# Side-chain swaps in a minibinder for a TIGR04076 family protein

The target was a bacterial TIGR04076 family protein: MAVTFPKIGNQVIAKVIGMQNDCTIGMKVGDEFELSVHQCGNFCGYFYHNLFNWVTTLQFGGTFPLFENPDIQVWDCPNAKNRVQVELKRIKR

The starting minibinder: GGYFVIYVKAEEVPEFKNNVSEFLELEGRDPEKFVKRVEKKLEKYKDSPYIYFVFHSKFGLVN

Folding the sequences together gives this model.
């Protein structure tokens, strides 16, 4: 059954850009996922939980004053062995 | 504890306010208290390039 997600704030896209070992759930470099406070799709739940603060910040229009490019954030998954890396990108609606 | 801070560029606070207010309404919460807090922060920090807001990962916007 399909659900619908509210269109609140900015769109946030997580793109897998690297990894040291295969992702536990099979995400691949180049895969893209729409993330929001309401959705994570087939994205890794553990990784999503670690990213929630950043996703929330980007979606609502916040920024990261200490980062060089606050509209694009790069994060590693919590699995230190696999080190799946995603780029979070804010897209204004 | 899941408190975290969201920094917002001063010129982007109106859009942030609208986004959060819409979210609060969808959650069944009245945004009036939040809107008033935004107004107070804008006056208090009128010379600052950034305004900060406190979120809790479990309870959402709290300050």
């Amino acid at each position: 059954m399909a659900v619908t997600f509210p269109k609140i704030g900015n769109q946030v896209i997580a793109k897998v850009i690297g990894m040291q070992n295969d992702c536990t759930i099979g995400m691949k470099v180049g895969d893209e996922f729409e993330l929001s406070v309401h959705q994570c799709g087939n994205f890794c739940g553990y990784f999503y939980h670690n990213l929630f603060n950043w996703v929330t910040t980007l979606q609502f229009g916040g920024t990261f004053p200490l980062f060089e490019n606050p509209d694009i954030q790069v994060w590693d998954c919590p699995n230190a062995k696999n080190r799946v890396q995603v780029e979070l990108k804010r897209i204004k609606r | 504890g899941g408190y975290f801070v969201i920094y917002v560029k001063a010129e982007e606070v109106p859009e942030f306010k609208n986004n959060v207010s819409e979210f609060l309404e969808l959650e069944g919460r009245d945004p009036e208290k939040f809107v008033k807090r935004v107004e107070k922060k804008l006056e208090k920090y009128k010379d600052s390039p950034y305004i900060y807001f406190v979120f809790h990962s479990k309870f959402g916007l709290v300050n």

All structures and binding changes here were predicted by computer, and none was measured in the lab.

## The first strand and the first helix

The first design made the swap F4->L in the binder's first strand, where the phenylalanine rested against target N53 and T56. Predicted engagement was comparable to that of the parent, meaning the best design so far, so the swap was not kept. Leucine reached only N53, and binder F55 left target T56 and F60, suggesting that those contacts mattered little.

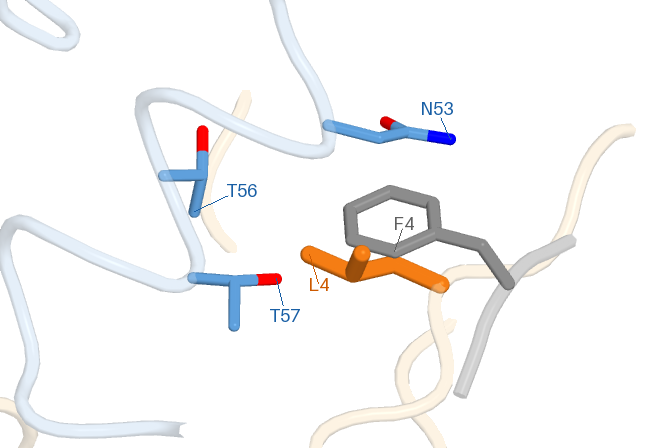
F4->L near target N53, T56 and T57, with the old side chain gray, the new one orange and target residues blue. In every panel, a dashed line is a polar contact in that particular model; only those that persist from model to model count as bonds in the text.

Binder Y7 shared a backbone hydrogen bond with target T63 and lay against P65. The Y7->F variant was modelled as neither stronger nor weaker than the parent, and was set aside. Both interactions survived, as neither needed the tyrosine hydroxyl.

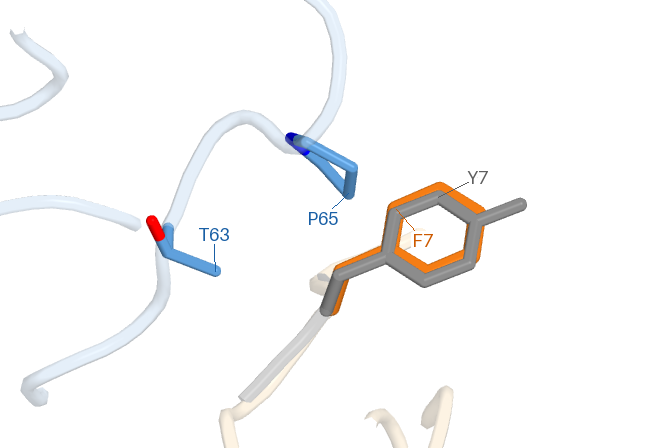
Y7->F beside target T63 and P65.

E27->N changed a glutamate in the binder's first helix that only grazed target H38. It was likely a wash, and E27 stayed. Asparagine found no lasting partner, but there had apparently been little to lose.

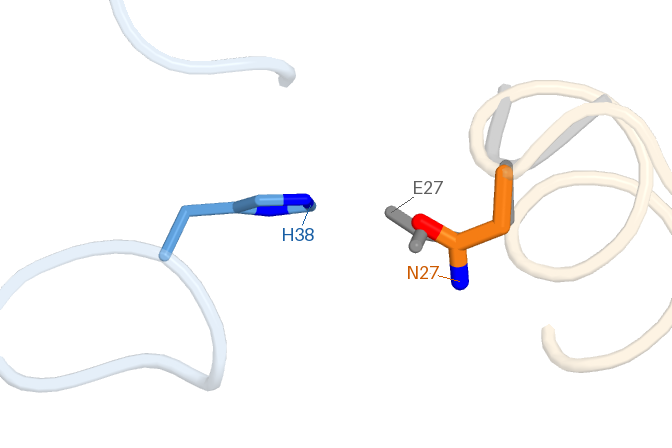
E27->N near target H38.

One turn away, F23->V replaced a ring nestled among target I8, V37, H38 and F60. The swap compromised predicted affinity and was dropped. Valine still touched I8, H38 and F60 but missed V37, probably because it was too short to fill this largely hydrophobic patch.

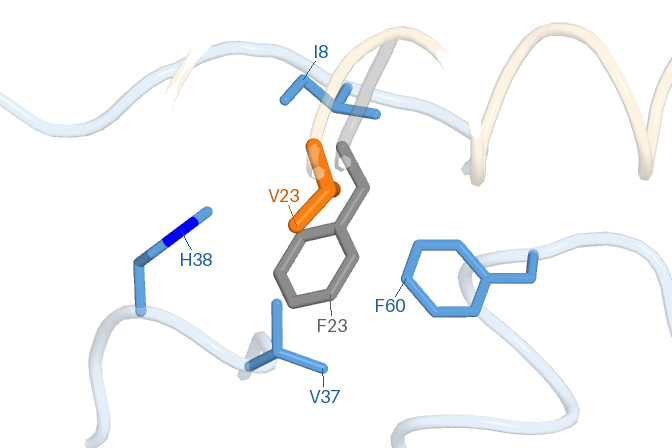
F23->V among target I8, V37, H38 and F60.

## The second strand and the loop beyond it

Y50->L altered a tyrosine on the binder's second strand that leaned on target T63 and P65. Predicted engagement improved, and this design became the parent. Leucine kept only the P65 contact, while the interface shifted elsewhere. Binder F59 settled onto target F52 and T56, binder F4 left T56, and binder F55 left T56 and F60. Binder E27 also gained a hydrogen bond to target H38. The smaller side chain may have let the binder sit differently, bringing its loop against the target's helical surface.

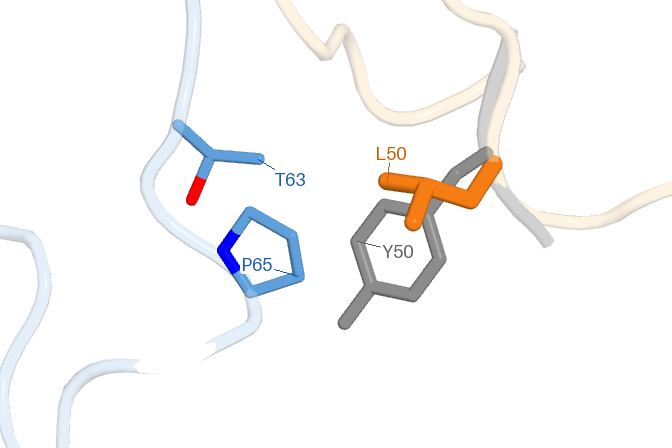
Y50->L beside target T63 and P65.

In that loop, binder K58 had no persistent contact with the target. The K58->R variant was predicted to bind about as well as the parent and was not kept. Arginine preserved the positive charge and likewise found no partner. The bond from binder E27 to target H38 disappeared at no apparent cost.

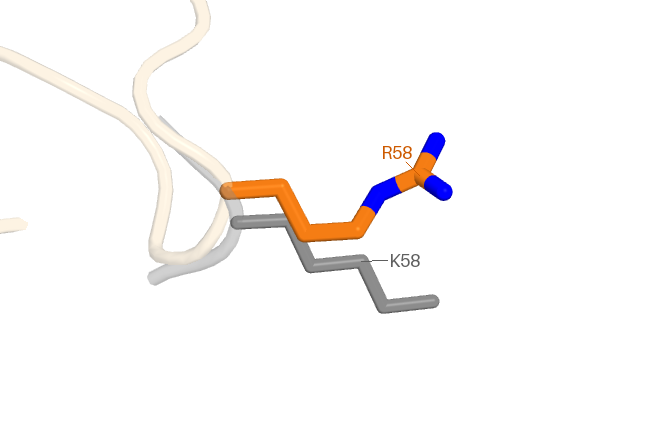
K58->R, with no target residue close enough to draw.

## Around target F60, K92 and P65

I6->Q + N19->F changed two parts of the binder at once. Strand residue I6 had touched target T57, while helix residue N19 lay against target G9 and F60 and hydrogen-bonded to the F60 backbone. The pair was likely a large setback and was discarded. The binder could not be placed reliably, so its new contacts were unknown. A phenylalanine side chain cannot make the asparagine's hydrogen bond and might have crowded the site, but this design alone could not separate the swaps.

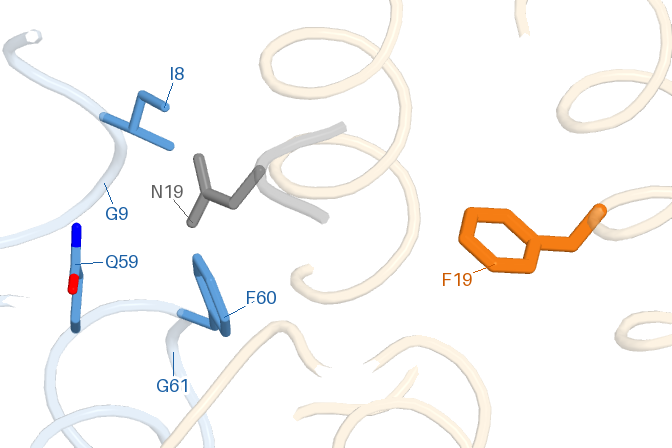
N19->F laid onto the parent's pose, near target G9, Q59, F60 and G61.

E12->D shortened a glutamate in the binder's first helix that, in the parent, formed a salt bridge with target K92. The swap boosted predicted affinity and was carried forward. Aspartate gave up the bridge and only brushed target G61, while binder E15 gained a hydrogen bond to target N10. The shorter acid may have let neighboring polar groups find a better arrangement, though its own contacts did not explain the gain.

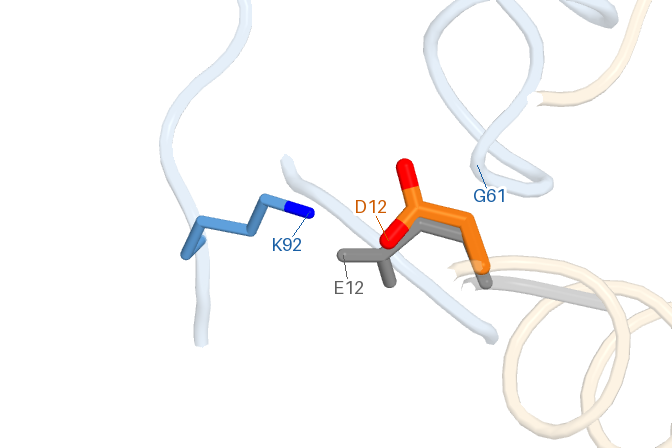
E12->D near target G61 and K92.

L50->Y put tyrosine back where the binder's leucine touched target P65. Computed engagement fell relative to the parent, so leucine stayed. Tyrosine regained target T63 and binder F55 returned to T56, but binder F59 lost target F52, T56 and F60. This mirrored the earlier swap, supporting the idea that position 50 influenced whether the loop could reach the target.

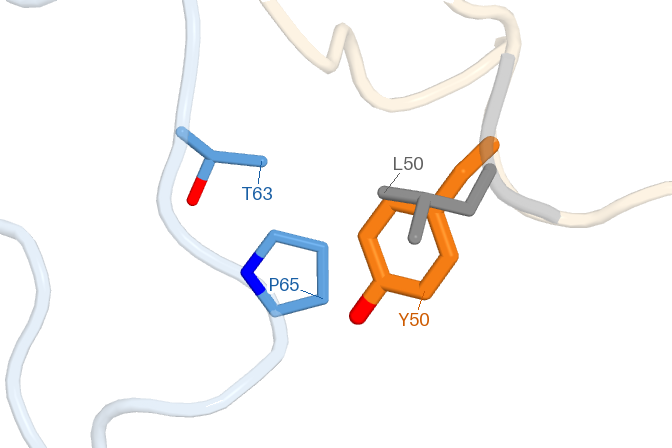
L50->Y beside target T63 and P65.

Y7->F + F59->Y removed a hydroxyl from one binder ring and added one to another. Y7 had contacted target T63 and P65, and F59 had covered target F52, T56 and F60. The variant was predicted to be the weaker binder and was dropped. F7 held the same contacts, but Y59 came away from the target as binder F4 and F55 moved onto T56. Since Y7->F alone had been neutral in an earlier parent, the likelier cause was a polar hydroxyl at position 59 fitting poorly into a mostly nonpolar site.

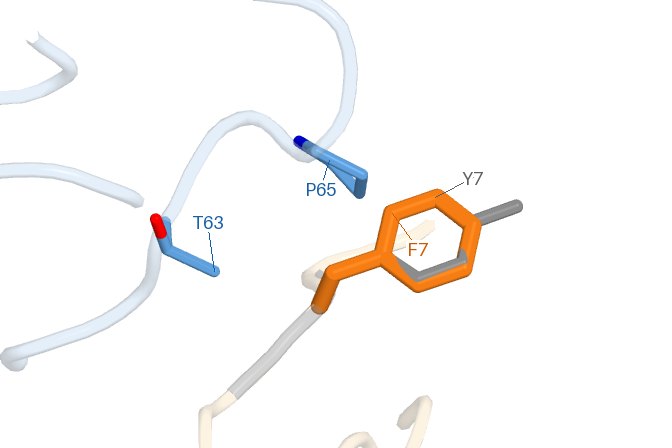
Y7->F from the paired swap, beside target T63 and P65.

## The patch around target I8 and V37

F23->I put a branched side chain in place of the binder ring that spanned target I8, V37, H38 and F60. It was likely a major setback, and F23 stayed. Isoleucine reached only I8 and F60, and farther off, binder F59 lost target F52 and T56. Together with the valine result, this suggested that being hydrophobic was not enough: the patch seemed to need the reach and flat shape of a ring.

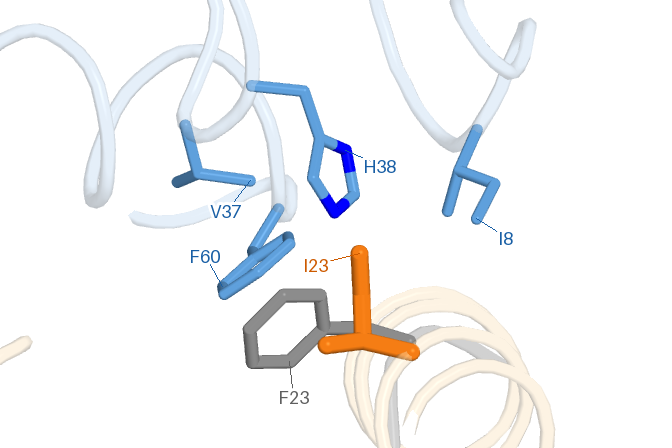
F23->I among target I8, V37, H38 and F60.

E22->G + F23->G removed that same ring along with the neighboring binder side chain, which rested on target I8. The pair severely compromised predicted affinity and was rejected. No dependable bound arrangement emerged. Glycines would leave the patch unfilled and also tend to loosen a helix, so either effect could have contributed.

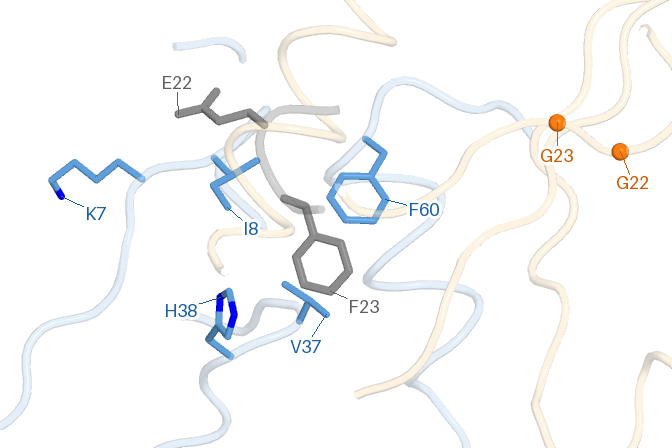
E22->G + F23->G laid onto the parent's pose, near target I8, V37, H38 and F60.

## Polar contacts and the residues around them

I6->Q + G60->D replaced the binder isoleucine lying on target T57 and a loop glycine with no regular target contact. Modelled engagement improved, making this the new parent. Q6 stayed against T57 and hydrogen-bonded to target N53, T56 and T57, as well as to the N53 backbone. The backbone of binder V5 also bonded to N53, and binder K9 met target T63.

Glutamine's amide can both donate and accept hydrogen bonds, which plausibly suited this polar stretch of helix. Binder D60 stayed clear of the target, though an indirect contribution could not be excluded. In hindsight, N19->F looked the likelier problem in the earlier pairing with I6->Q.

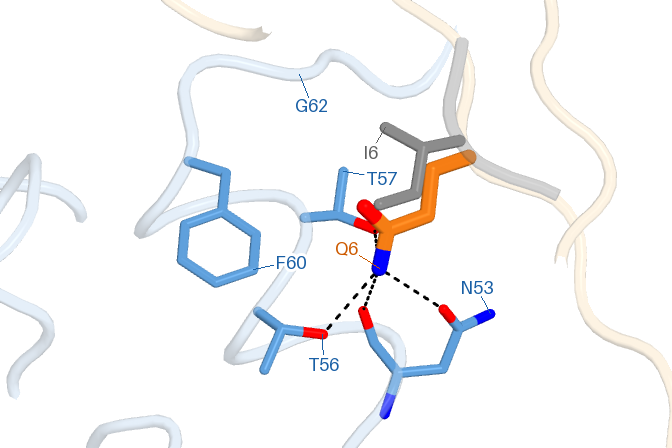
I6->Q near target N53, T56 and T57.

Binder E15 was hydrogen-bonded to target N10, and E15->R reversed its charge. The variant was expected to bind more weakly than the parent and was not kept. Arginine lost that bond and merely skimmed target F60, while binder K9 left target T63. A positive charge may also have been unwelcome near target K92.

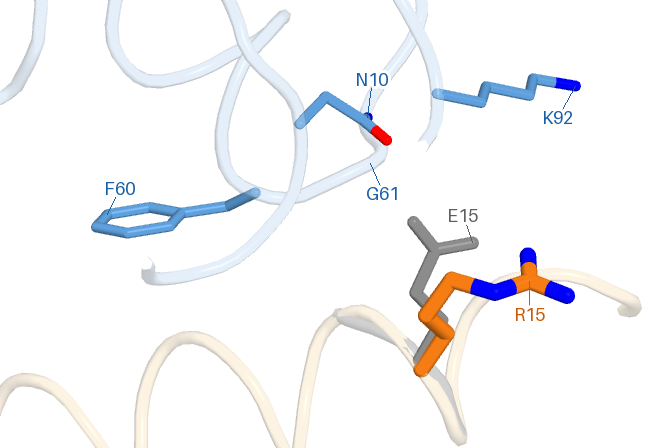
E15->R near target N10, F60, G61 and K92.

L42->K placed a charge in the binder's second helix, at a leucine that made no sustained contact with the target. It was likely a wash, and the parent was unchanged. Lysine did not engage the target either, consistent with a position outside the interface.

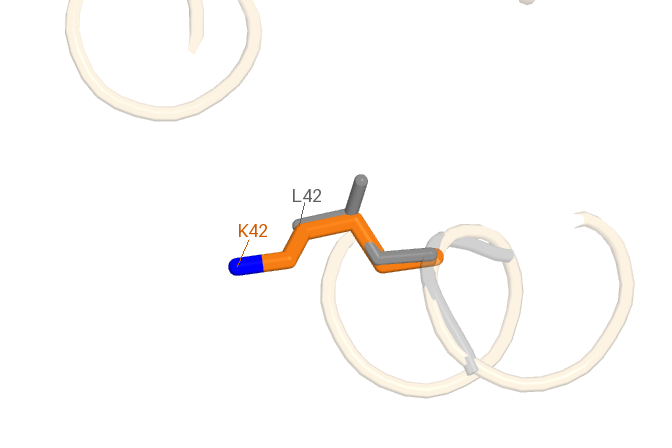
L42->K, with no target residue within drawing range.

V5->N changed the first-strand residue whose backbone bonded to target N53. The swap sharply reduced predicted affinity and was dropped. Asparagine only grazed target T57, and the backbone bond was gone. Binder Q6 also lost its bonds to N53, and binder K9 left target T63. Valine favors strand geometry far more than asparagine does, so it may have been holding this segment in shape for its neighbors.

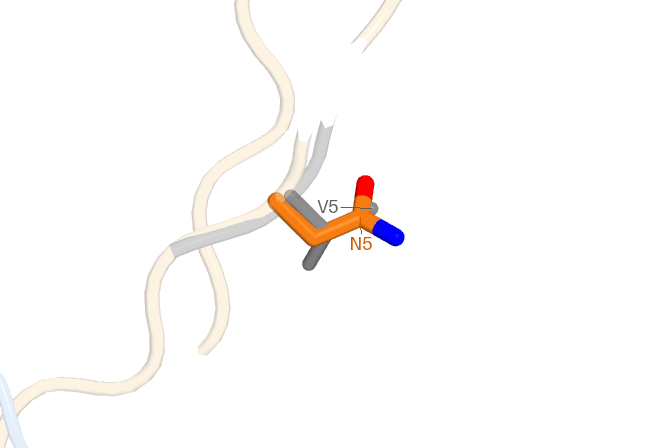
V5->N, with no target residue near enough to show.

D12->E + L61->I lengthened the binder aspartate that brushed target G61 and altered a loop leucine with no stable target contact. Predicted engagement was reduced, and neither swap was kept. E12 made only glancing contact with target G61 and K92, and binder I61 found no partner. The result agreed with the earlier preference for aspartate, but the contacts did not explain it, and L61->I could have contributed.

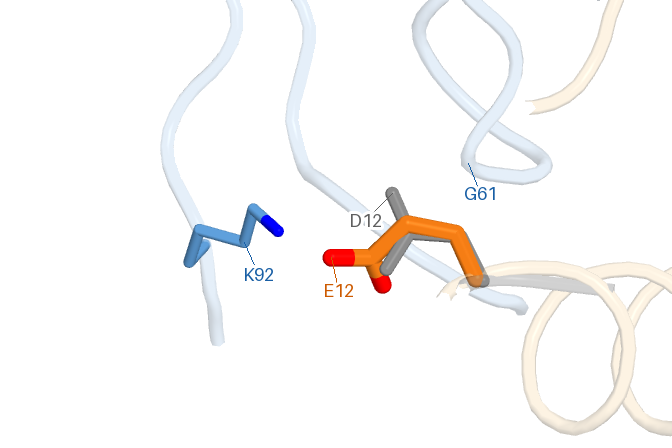
D12->E near target G61 and K92.

Q6->I + F59->G replaced the binder glutamine bonded to target N53, T56 and T57, and the ring that sat on target F52, T56 and F60. The variant was modelled as the weaker binder, so the parent stood. I6 touched only T57, and G59 made no lasting contact. Binder V5 lost its bond to N53, while binder Y7 and K9 no longer rested against target T63. Losing the polar network and losing the ring could each have hurt, and their shares could not be separated.

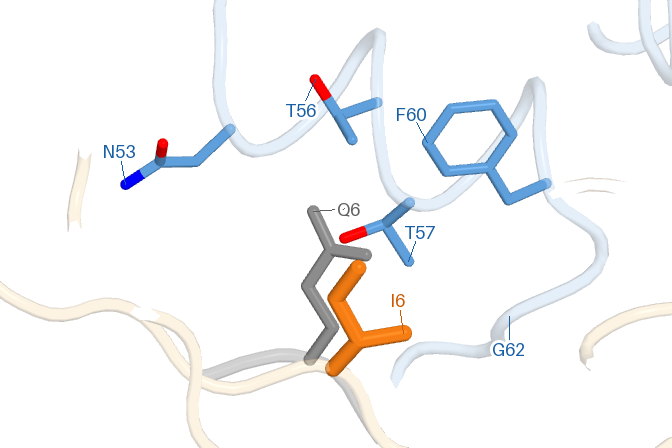
Q6->I near target N53, T56 and T57.

## The whole interface

The best design overall carried I6->Q + E12->D + Y50->L + G60->D. It ranked far above the start in the predictions, with a confidently modelled interface.

Its sequence: GGYFVQYVKAEDVPEFKNNVSEFLELEGRDPEKFVKRVEKKLEKYKDSPLIYFVFHSKFDLVN

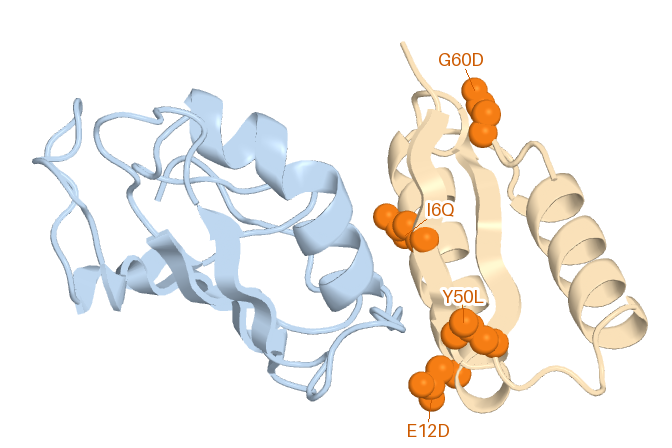
The final complex, with the target pale blue, the binder pale orange and side chains that differ from the start as orange spheres.

On the binder's first helix, the predictions favored an aromatic ring at position 23 to span target I8, V37, H38 and F60. Around it, binder F16, N19 and V20 gathered on target F60, with N19 bonding to its backbone, while binder E22 and L26 covered target I8. Near the start of that helix, they preferred a short acid at position 12 and a glutamate at 15 that could reach target N10.

Along the first strand, they favored a strand-forming valine at position 5 and, at least alongside binder D60, a glutamine at 6 to bond with target N53, T56 and T57. Either tyrosine or phenylalanine alone served at 7, where the backbone paired with target T63. Leucine at 50 was preferred, apparently because it let binder F59 lie on target F52, T56 and F60.

The predictions argued against small or branched replacements for binder F23, asparagine at 5, arginine at 15 and tyrosine at 50. Paired swaps also cautioned, less directly, against a bulky ring at 19 and against adding a hydroxyl to F59 or removing its ring.